# Designing an antibody Fv against a thioredoxin-like protein

The target was a thioredoxin-like fold domain-containing protein from Chloroflexota, possibly a single domain of it.

Target sequence: MIDLKILGYQSAQRYAVRQTVVAAERVFKNEHPDLKIVITELKDWVKIEQYTPVLSAPSLVVNEKLVCVGRFPSRDEVLGWLRSAVID

Starting Fv: VH: EVQLLESGGGLVQPGGSLRLSCAVSGITSNYGDMNWVRQAPGKGLEWIGIIDHEGIKFYATWAKGRFTISRDNSKNTVYLQMNSLRAEDTAVYYCARGDDGDGLSDDFDLWGQGTLVTVSS VL: DIQMTQSPSSVSASVGDRVTITCQSSPSVLGDDLSWYQQKPGKAPKLLIYEADKLQSGVPSRFSGSGSGTDFTLTISSLQPEDFATYYCGGEFEEGDFLTFGGGTKVEIK

Here is the predicted structure of the unmutated complex.
């Protein structure tokens, strides 16, 4: 199981990242059909601050590792982080 | 106190175009994520699309290609441009705030009064 | 393909009755991102419950929300005359459009 958290203060920004994550997940699931990915969102500053002080743009956490800070990731970046989580 | 007021509704022929406005008034300079939602007479609510304060926007699958959301922050106004209108687009159109500018909620805590669009020959 | 089914489509009830409205989704709602709205004829919807079970400011405590995953409930513990309205759920999903509404439940005087 891979735990993926989308950190985003603004709803539209979280939604943008979620669409990218779902696109990466489709490719990843073809490679690892038995692995489950759980996607959650952190929306408030108290919870986000436990990982990063950046609130103006989204961030991404994979298995408690902050992989992307304060920017929108690409599908290929997310796919790479998911693949790395399998190796670890 | 923040208020939303839609305008620009009216009677339009099939195939026509119409631009709706959602004026935001009150004390906030950042009025958050703005949504358009419609309701055909006697029917339920239907989400159309969202735009954030930076201009990032998304549409319902059925609306993509025909409807465009834009915003002019200097006028505190969000617009809905509707093209190639059909009879089934007849509805009351609401703007709704999904985020009060603080990013705390993705639910619609503030709605305008609505503006009626009638598409009829 | 997202489905949001509200049950019942209408209910007739008396003042003082306990009313329960359900919203069933396919697939599961993302986290607890499910809201309930009240709408009276000729008026805009009004938010009642957000994040499945959180009461919006200014909403009477006789309203409550519960549920998770695919099954959500709005309860009115003791129906008042001002509660006769149509109620909608709205949910966010992992995939698909940002927001999807249920078909509505009309609460009428018996």
């Amino acid at each position: 199981m891979i735990d993926l958290k989308i950190l985003g203060y603004q709803s539209a920004q979280r939604y943008a990242v979620r669409q990218t994550v779902v696109a990466a997940e489709r490719v990843f699931k073809n490679e690892h059909p038995d692995l489950k990915i759980v996607i959650t969102e952190l929306k408030d500053w108290v919870k986000i601050e436990q990982y990063t002080p950046v609130l103006s743009a989204p961030s991404l956490v994979v298995n408690e590792k902050l992989v992307c800070v304060g920017r929108f990731p690409s599908r290929d970046e997310v796919l790479g982080w998911l693949r790395s989580a399998v190796i670890d | 106190e923040v208020q939303l007021l839609e305008s620009g509704g009216g009677l339009v022929q099939p195939g026509g175009s119409l631009r709706l406005s959602c004026a935001v008034s009150g004390i906030t300079s950042n009025y958050g994520d703005m949504n358009w939602v419609r309701q055909a007479p006697g029917k339920g609510l239907e989400w159309i699309g969202i735009i954030d304060h930076e201009g990032i926007k998304f549409y319902a699958t059925w609306a993509k290609g025909r409807f465009t959301i834009s915003r002019d922050n200097s006028k505190n106004t969000v617009y809905l441009q509707m093209n190639s209108l059909r009879a089934e687009d007849t509805a009351v159109y609401y703007c709704a705030r999904g985020d009060d500018g603080d990013g705390l909620s993705d639910d619609f805590d503030l709605w305008g009064q609505g503006t009626l669009v009638t598409v009829s020959s | 393909d997202i489905q949001m089914t509200q049950s019942p489509s209408s209910v007739s009830a008396s003042v003082g009755d306990r009313v329960t409205i359900t919203c069933q989704s396919s697939p599961s709602v993302l986290g607890d991102d499910l809201s309930w709205y009240q709408q009276k004829p000729g008026k805009a919807p009004k938010l009642l419950i957000y994040e499945a079970d959180k009461l919006q400011s200014g909403v009477p405590s006789r309203f409550s929300g519960s549920g998770s995953g695919t099954d959500f409930t709005l309860t009115i513990s003791s129906l008042q005359p001002e509660d006769f309205a149509t109620y909608y759920c709205g949910g966010e999903f992992e995939e698909g459009d940002f927001l999807t509404f249920g078909g509505g439940t009309k609460v009428e005087i018996k």

The site centred on a helical stretch running from S11 through A12, R14, Y15, R18 and V22 to R26. Beside it lay loop residues Y9, Q10, K43 and F72, and strand residues I39 and E41. Target residues carry no prefix, while H: and L: mark the binder's heavy and light chains, each numbered sequentially.

All structures and outcomes here came from prediction, not measurement, and real binding may differ. Each trial was built on and compared with the best design so far, called the reference.

## Trial 1: H:F58H and H:L104Y

This pair came out far behind the starting design in the prediction. H:F58, in CDR-H2, had rested against Y15, A16 and Q19, and H:L104, in CDR-H3, against Y9. The variant could not be placed reliably on the target. A more polar ring at the first position or a bulkier one at the second might have been responsible.

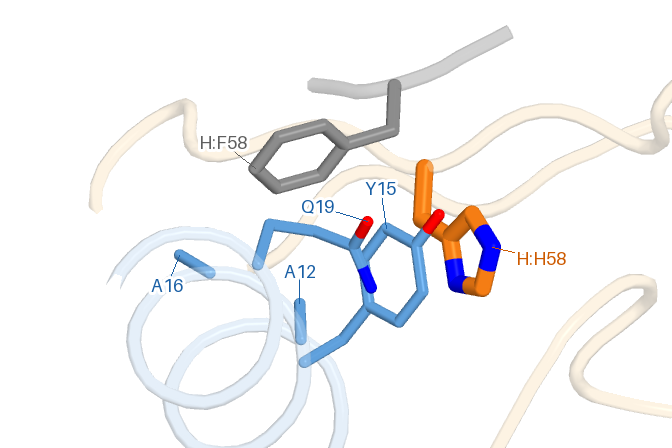
H:F58H near A12, Y15, A16 and Q19, with the old side chain gray, the new one orange and target residues blue. Here and below, any dashes link polar atoms that lie close in one sampled model; the text counts only contacts that most of the models share.

## Trial 2: H:D100N and L:L30F

Predicted affinity rose, and both mutations entered the reference. In CDR-L1, leucine had lain against R18 and E41; phenylalanine kept both and also reached I39. A broad ring plausibly suited this surface, formed by an isoleucine and the carbon stems of charged side chains. H:D100, in CDR-H3, had no stable partner, and asparagine only grazed Y9, though it removed a negative charge. Neither mutation could be credited alone.

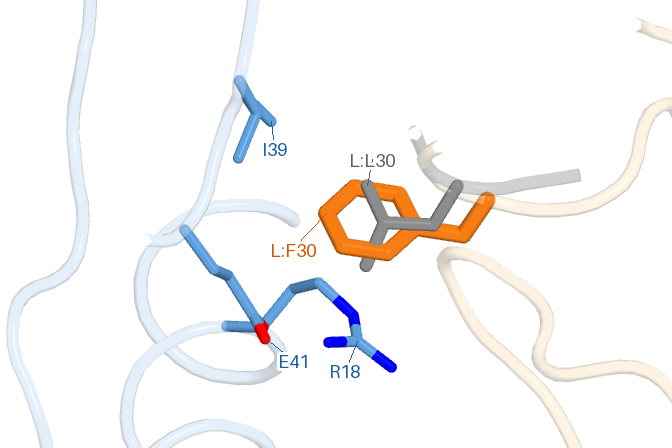
L:L30F beside R18, I39 and E41.

## Trial 3: H:G101D and L:E94L

The pair was predicted to be tolerated, with no real gain, and was not kept. L:E94, in CDR-L3, had made backbone hydrogen bonds to R18 and Q19 and touched V22, but sat near the like-charged E25. Leucine removed that repulsion and lay against R18 and V22 without the hydrogen bonds, perhaps an even trade. In CDR-H3, H:G101 had brushed Y9, and aspartate merely brushed W45.

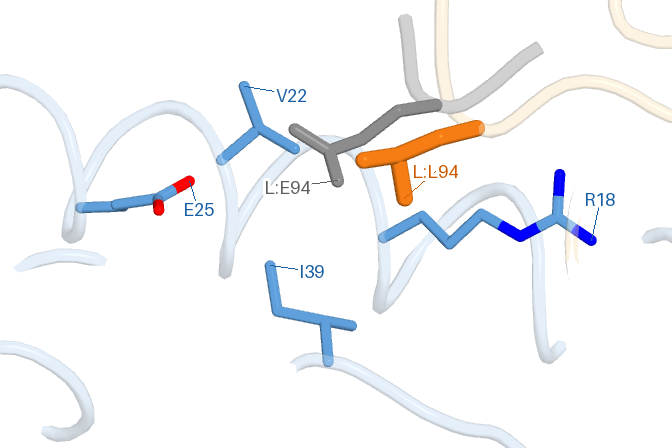
L:E94L among R18, V22, E25 and I39.

## Trial 4: H:F58H and L:E94I

This variant ranked about level with the reference, which stayed in place. Histidine preserved the contacts of H:F58 with Y15 and A16, and also touched A12 and hydrogen-bonded to its backbone. Isoleucine gave up the hydrogen bonds of L:E94 but met R18, V22 and I39. Since histidine was accommodated here, H:L104Y became the likelier culprit in trial 1, although the background differed.

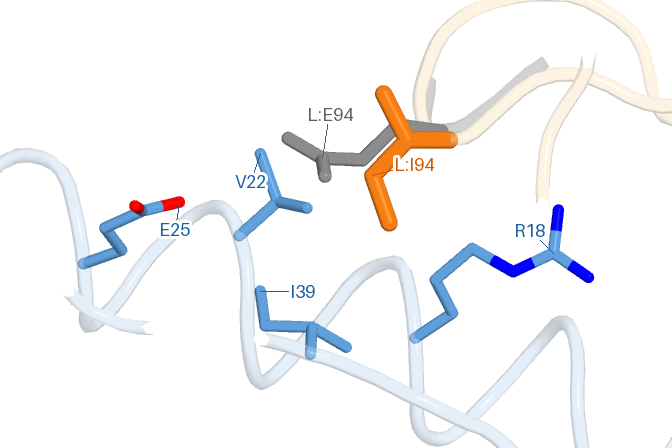
L:E94I with R18, V22, E25 and I39.

## Trial 5: L:F30L and L:G96R

These mutations were predicted to be severely damaging. L:F30 had covered R18, I39 and E41, and L:G96, in CDR-L3, had made a backbone hydrogen bond to Y15; the variant had no dependable binding mode. Leucine had been accommodated in the starting design, so suspicion fell mainly on arginine. Glycine permits tight approaches and backbone angles that larger residues disfavor.

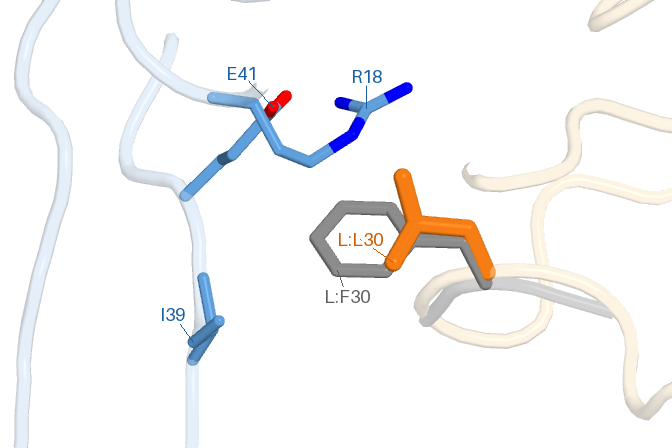
L:F30L near R18, I39 and E41, with the variant overlaid on the earlier design's pose.

## Trial 6: H:I50T and L:E92F

Predicted affinity fell sharply. H:I50, in CDR-H2, had contacted A12, and L:E92, in CDR-L3, had formed a salt bridge with R18 despite lying near E41. No trustworthy arrangement emerged for the variant. Threonine offered less nonpolar surface and phenylalanine could not pair with a charge, so either loss might have mattered.

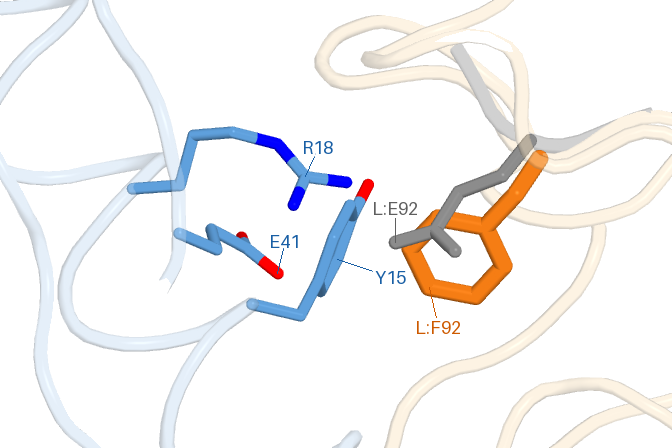
L:E92F near Y15, R18 and E41, with the variant superimposed on the earlier design's pose.

## Trial 7: H:F58H and H:S105E

The prediction was essentially unchanged, and the reference stood. Histidine again retained Y15 and A16, and it hydrogen-bonded to both Q19 and the A12 backbone. Neither serine nor glutamate at H:105, in CDR-H3, engaged the target steadily. Meanwhile L:E94 lost Q19 and V22, so the new hydrogen bonds may simply have offset losses elsewhere.

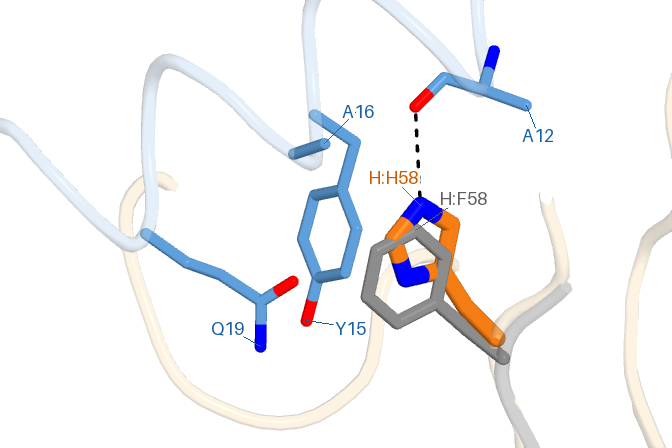
H:F58H alongside A12, Y15, A16 and Q19.

## Trial 8: H:D52E and H:F58G

This CDR-H2 pair ranked far lower. H:D52 had hydrogen-bonded to Q13, and H:F58 had lain over Y15 and A16; the variant's placement was uncertain. Glycine removed the ring that histidine had preserved, probably leaving a gap against the helix. The longer acid at H:52 could also have fitted poorly.

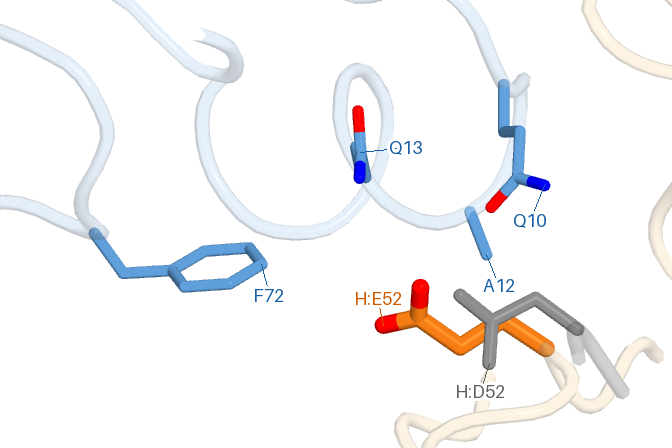
H:D52E near Q10, A12, Q13 and F72.

## Trial 9: H:D33E and H:F58Y

Together these were expected to hurt. H:D33, in CDR-H1, had hydrogen-bonded to S11 and to the backbone of S11 and A12. Backbone NH groups at the start of a helix are natural partners for a carboxylate. Glutamate kept those bonds and added contact with Q10 and S11, while tyrosine at H:58 retained Y15 and A16 and added A12. The contacts did not explain the decline.

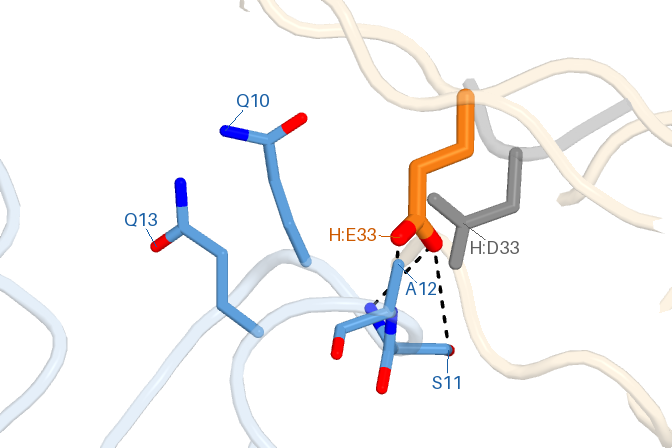
H:D33E beside Q10, S11, A12 and Q13.

## Trial 10: H:E54P and L:G96N

The variant fell far behind in the prediction. H:E54, in CDR-H2, had hydrogen-bonded to Q13, and the L:G96 backbone to Y15, but no credible complex was obtained after mutation. Proline removed a polar side chain and constrained its loop, while asparagine again replaced the glycine. Either change could have disturbed a loop's shape.

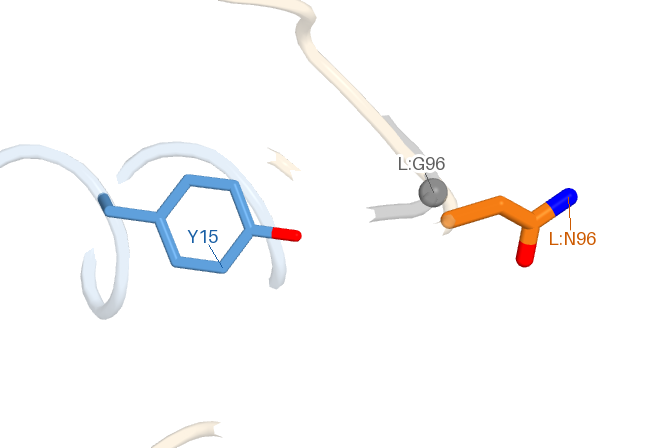
L:G96N near Y15, with the variant placed on the earlier design's pose.

## Trial 11: L:F30L and L:G96F

A large drop in predicted affinity followed. The binder shifted, and leucine at L:30 kept only E41, losing R18 and I39. Phenylalanine at L:96 found no lasting partner in place of the glycine's bond to Y15. Charged, polar and aromatic replacements had now all accompanied large losses, suggesting a need for glycine, though none was tested alone.

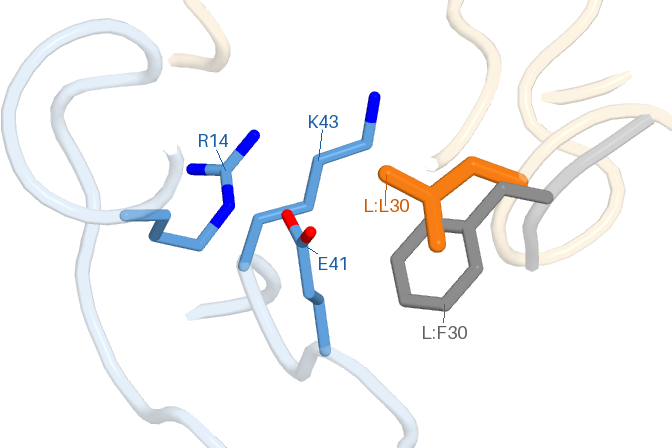
L:F30L near R14, E41 and K43, with the old binder overlaid on the new pose.

## Trial 12: H:I56T and L:D33N

The pair was predicted to be advantageous and was carried into the reference. In CDR-H2, isoleucine had touched F72, whereas the smaller threonine sat against A12. In CDR-L1, asparagine gave up the aspartate's salt bridge with K43 and made no steady contact.

Elsewhere, H:I50 gained Y15, and H:D52 and H:H53 gained contacts with Q10, though hydrogen bonds to Q13 and Q19 were lost. CDR-H2 may have settled more favorably against the helix, and removing an acid near E41 may have helped. The two contributions could not be separated.

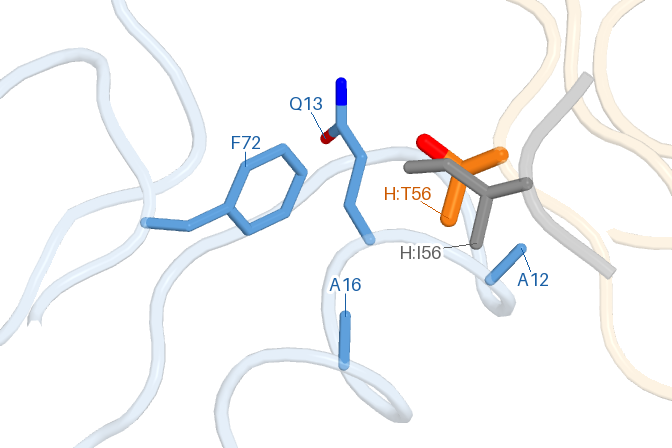
H:I56T with A12, Q13, A16 and F72.

## Trial 13: H:E54R and L:F98T

This variant ranked far below the updated reference. H:E54 had been hydrogen-bonding to Q10, whereas arginine only skimmed the target, around Q13. At L:98, in CDR-L3, threonine still touched Y15 but presumably covered it less well than phenylalanine had. H:D99, in CDR-H3, also lost its salt bridge with K43.

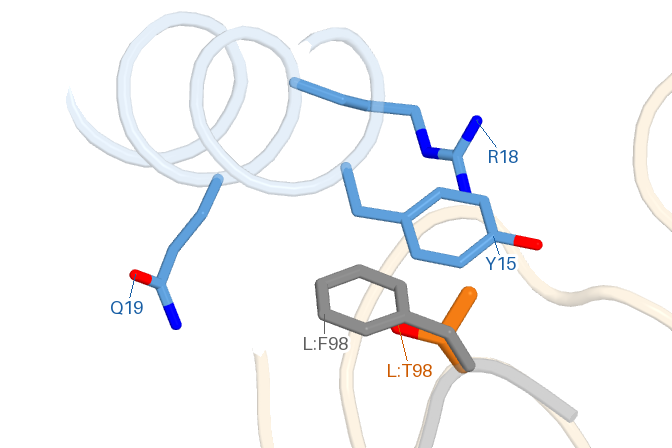
L:F98T beside Y15, R18 and Q19.

## Trial 14: H:D33E and H:E54R

Predicted affinity fell. Glutamate at H:33 kept the aspartate's contacts and added a hydrogen bond to S11, while arginine at H:54 again forfeited the bond to Q10. Both variants containing H:D33E had now ranked lower, hinting that the shorter acid fitted better. The milder loss than in trial 13 also suggested that L:F98T had been costly, though the comparison did not isolate it.

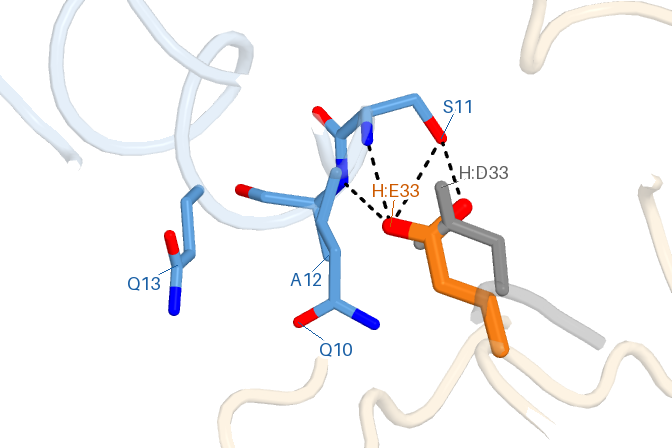
H:D33E near Q10, S11, A12 and Q13.

## Trial 15: H:L104G and L:E92T

These mutations came out behind in the prediction. L:E92 had contacted Y15 and formed a salt bridge with R18, and threonine did neither. H:L104 had no steady contact in this reference, and glycine only brushed Y9, S11 and R14. Neighboring H:S105 and H:D106 gained polar contacts, but apparently too little to compensate.

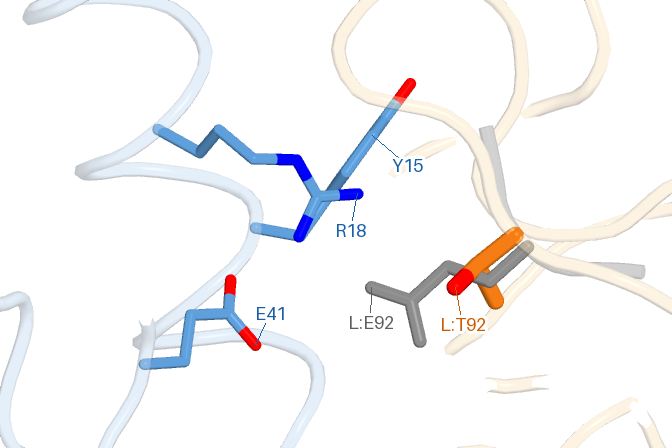
L:E92T with Y15, R18 and E41.

## Trial 16: H:G98D and L:E92T

The combination was expected to hurt. H:G98, in CDR-H3, had no stable partner, and aspartate gained a hydrogen bond to S11. However, the binder shifted and H:D33 lost its hold on Q10 and S11. Threonine at L:92 only grazed R18. Every variant lacking this glutamate had ranked lower, consistent with its salt bridge outweighing any repulsion from E41.

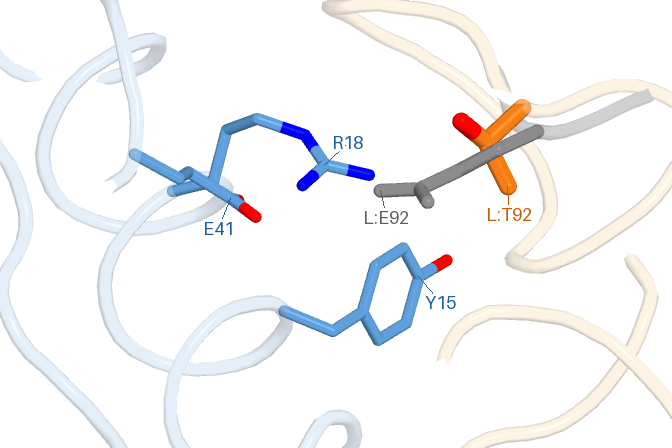
L:E92T near Y15, R18 and E41.

## The best design

The best design came from trial 12 and carried H:I56T, H:D100N, L:L30F and L:D33N. It ranked far higher than the start, with a confidently predicted interface.

Final Fv: VH: EVQLLESGGGLVQPGGSLRLSCAVSGITSNYGDMNWVRQAPGKGLEWIGIIDHEGTKFYATWAKGRFTISRDNSKNTVYLQMNSLRAEDTAVYYCARGDNGDGLSDDFDLWGQGTLVTVSS VL: DIQMTQSPSSVSASVGDRVTITCQSSPSVFGDNLSWYQQKPGKAPKLLIYEADKLQSGVPSRFSGSGSGTDFTLTISSLQPEDFATYYCGGEFEEGDFLTFGGGTKVEIK

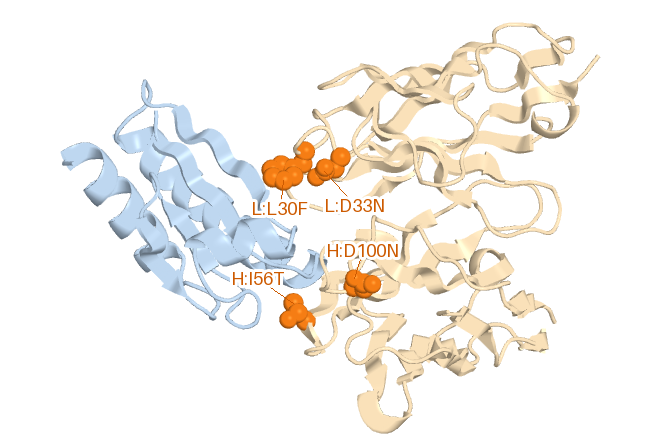
The final complex, with the target pale blue, the binder pale orange and side chains that differ from the start as orange spheres.

## What the predictions favor

Because mutations came in pairs, preferences at single positions remained inferences. At the start of the helix, the predictions favored a short acid at H:33 for the S11 and A12 backbone, glutamate at H:54 for Q10, and threonine at H:56 against A12. Around Y15 they favored nonpolar cover from H:I50 and L:F98, and a ring at H:58, either phenylalanine or histidine. Phenylalanine was preferred at L:30, over R18 and E41, while L:94 accepted glutamate, leucine or isoleucine beside V22.

Acids appeared useful where they had a partner: L:E92 with R18, L:E95 with R26, and H:D99 with R14 and K43. Negative charge was not needed everywhere, since both improvements included an aspartate-to-asparagine change.

The predictions argued against replacing L:G96 or L:E92, stripping the rings from H:58 or L:98, lengthening H:D33, and putting arginine or proline at H:54. Extra contacts alone did not guarantee a higher rank.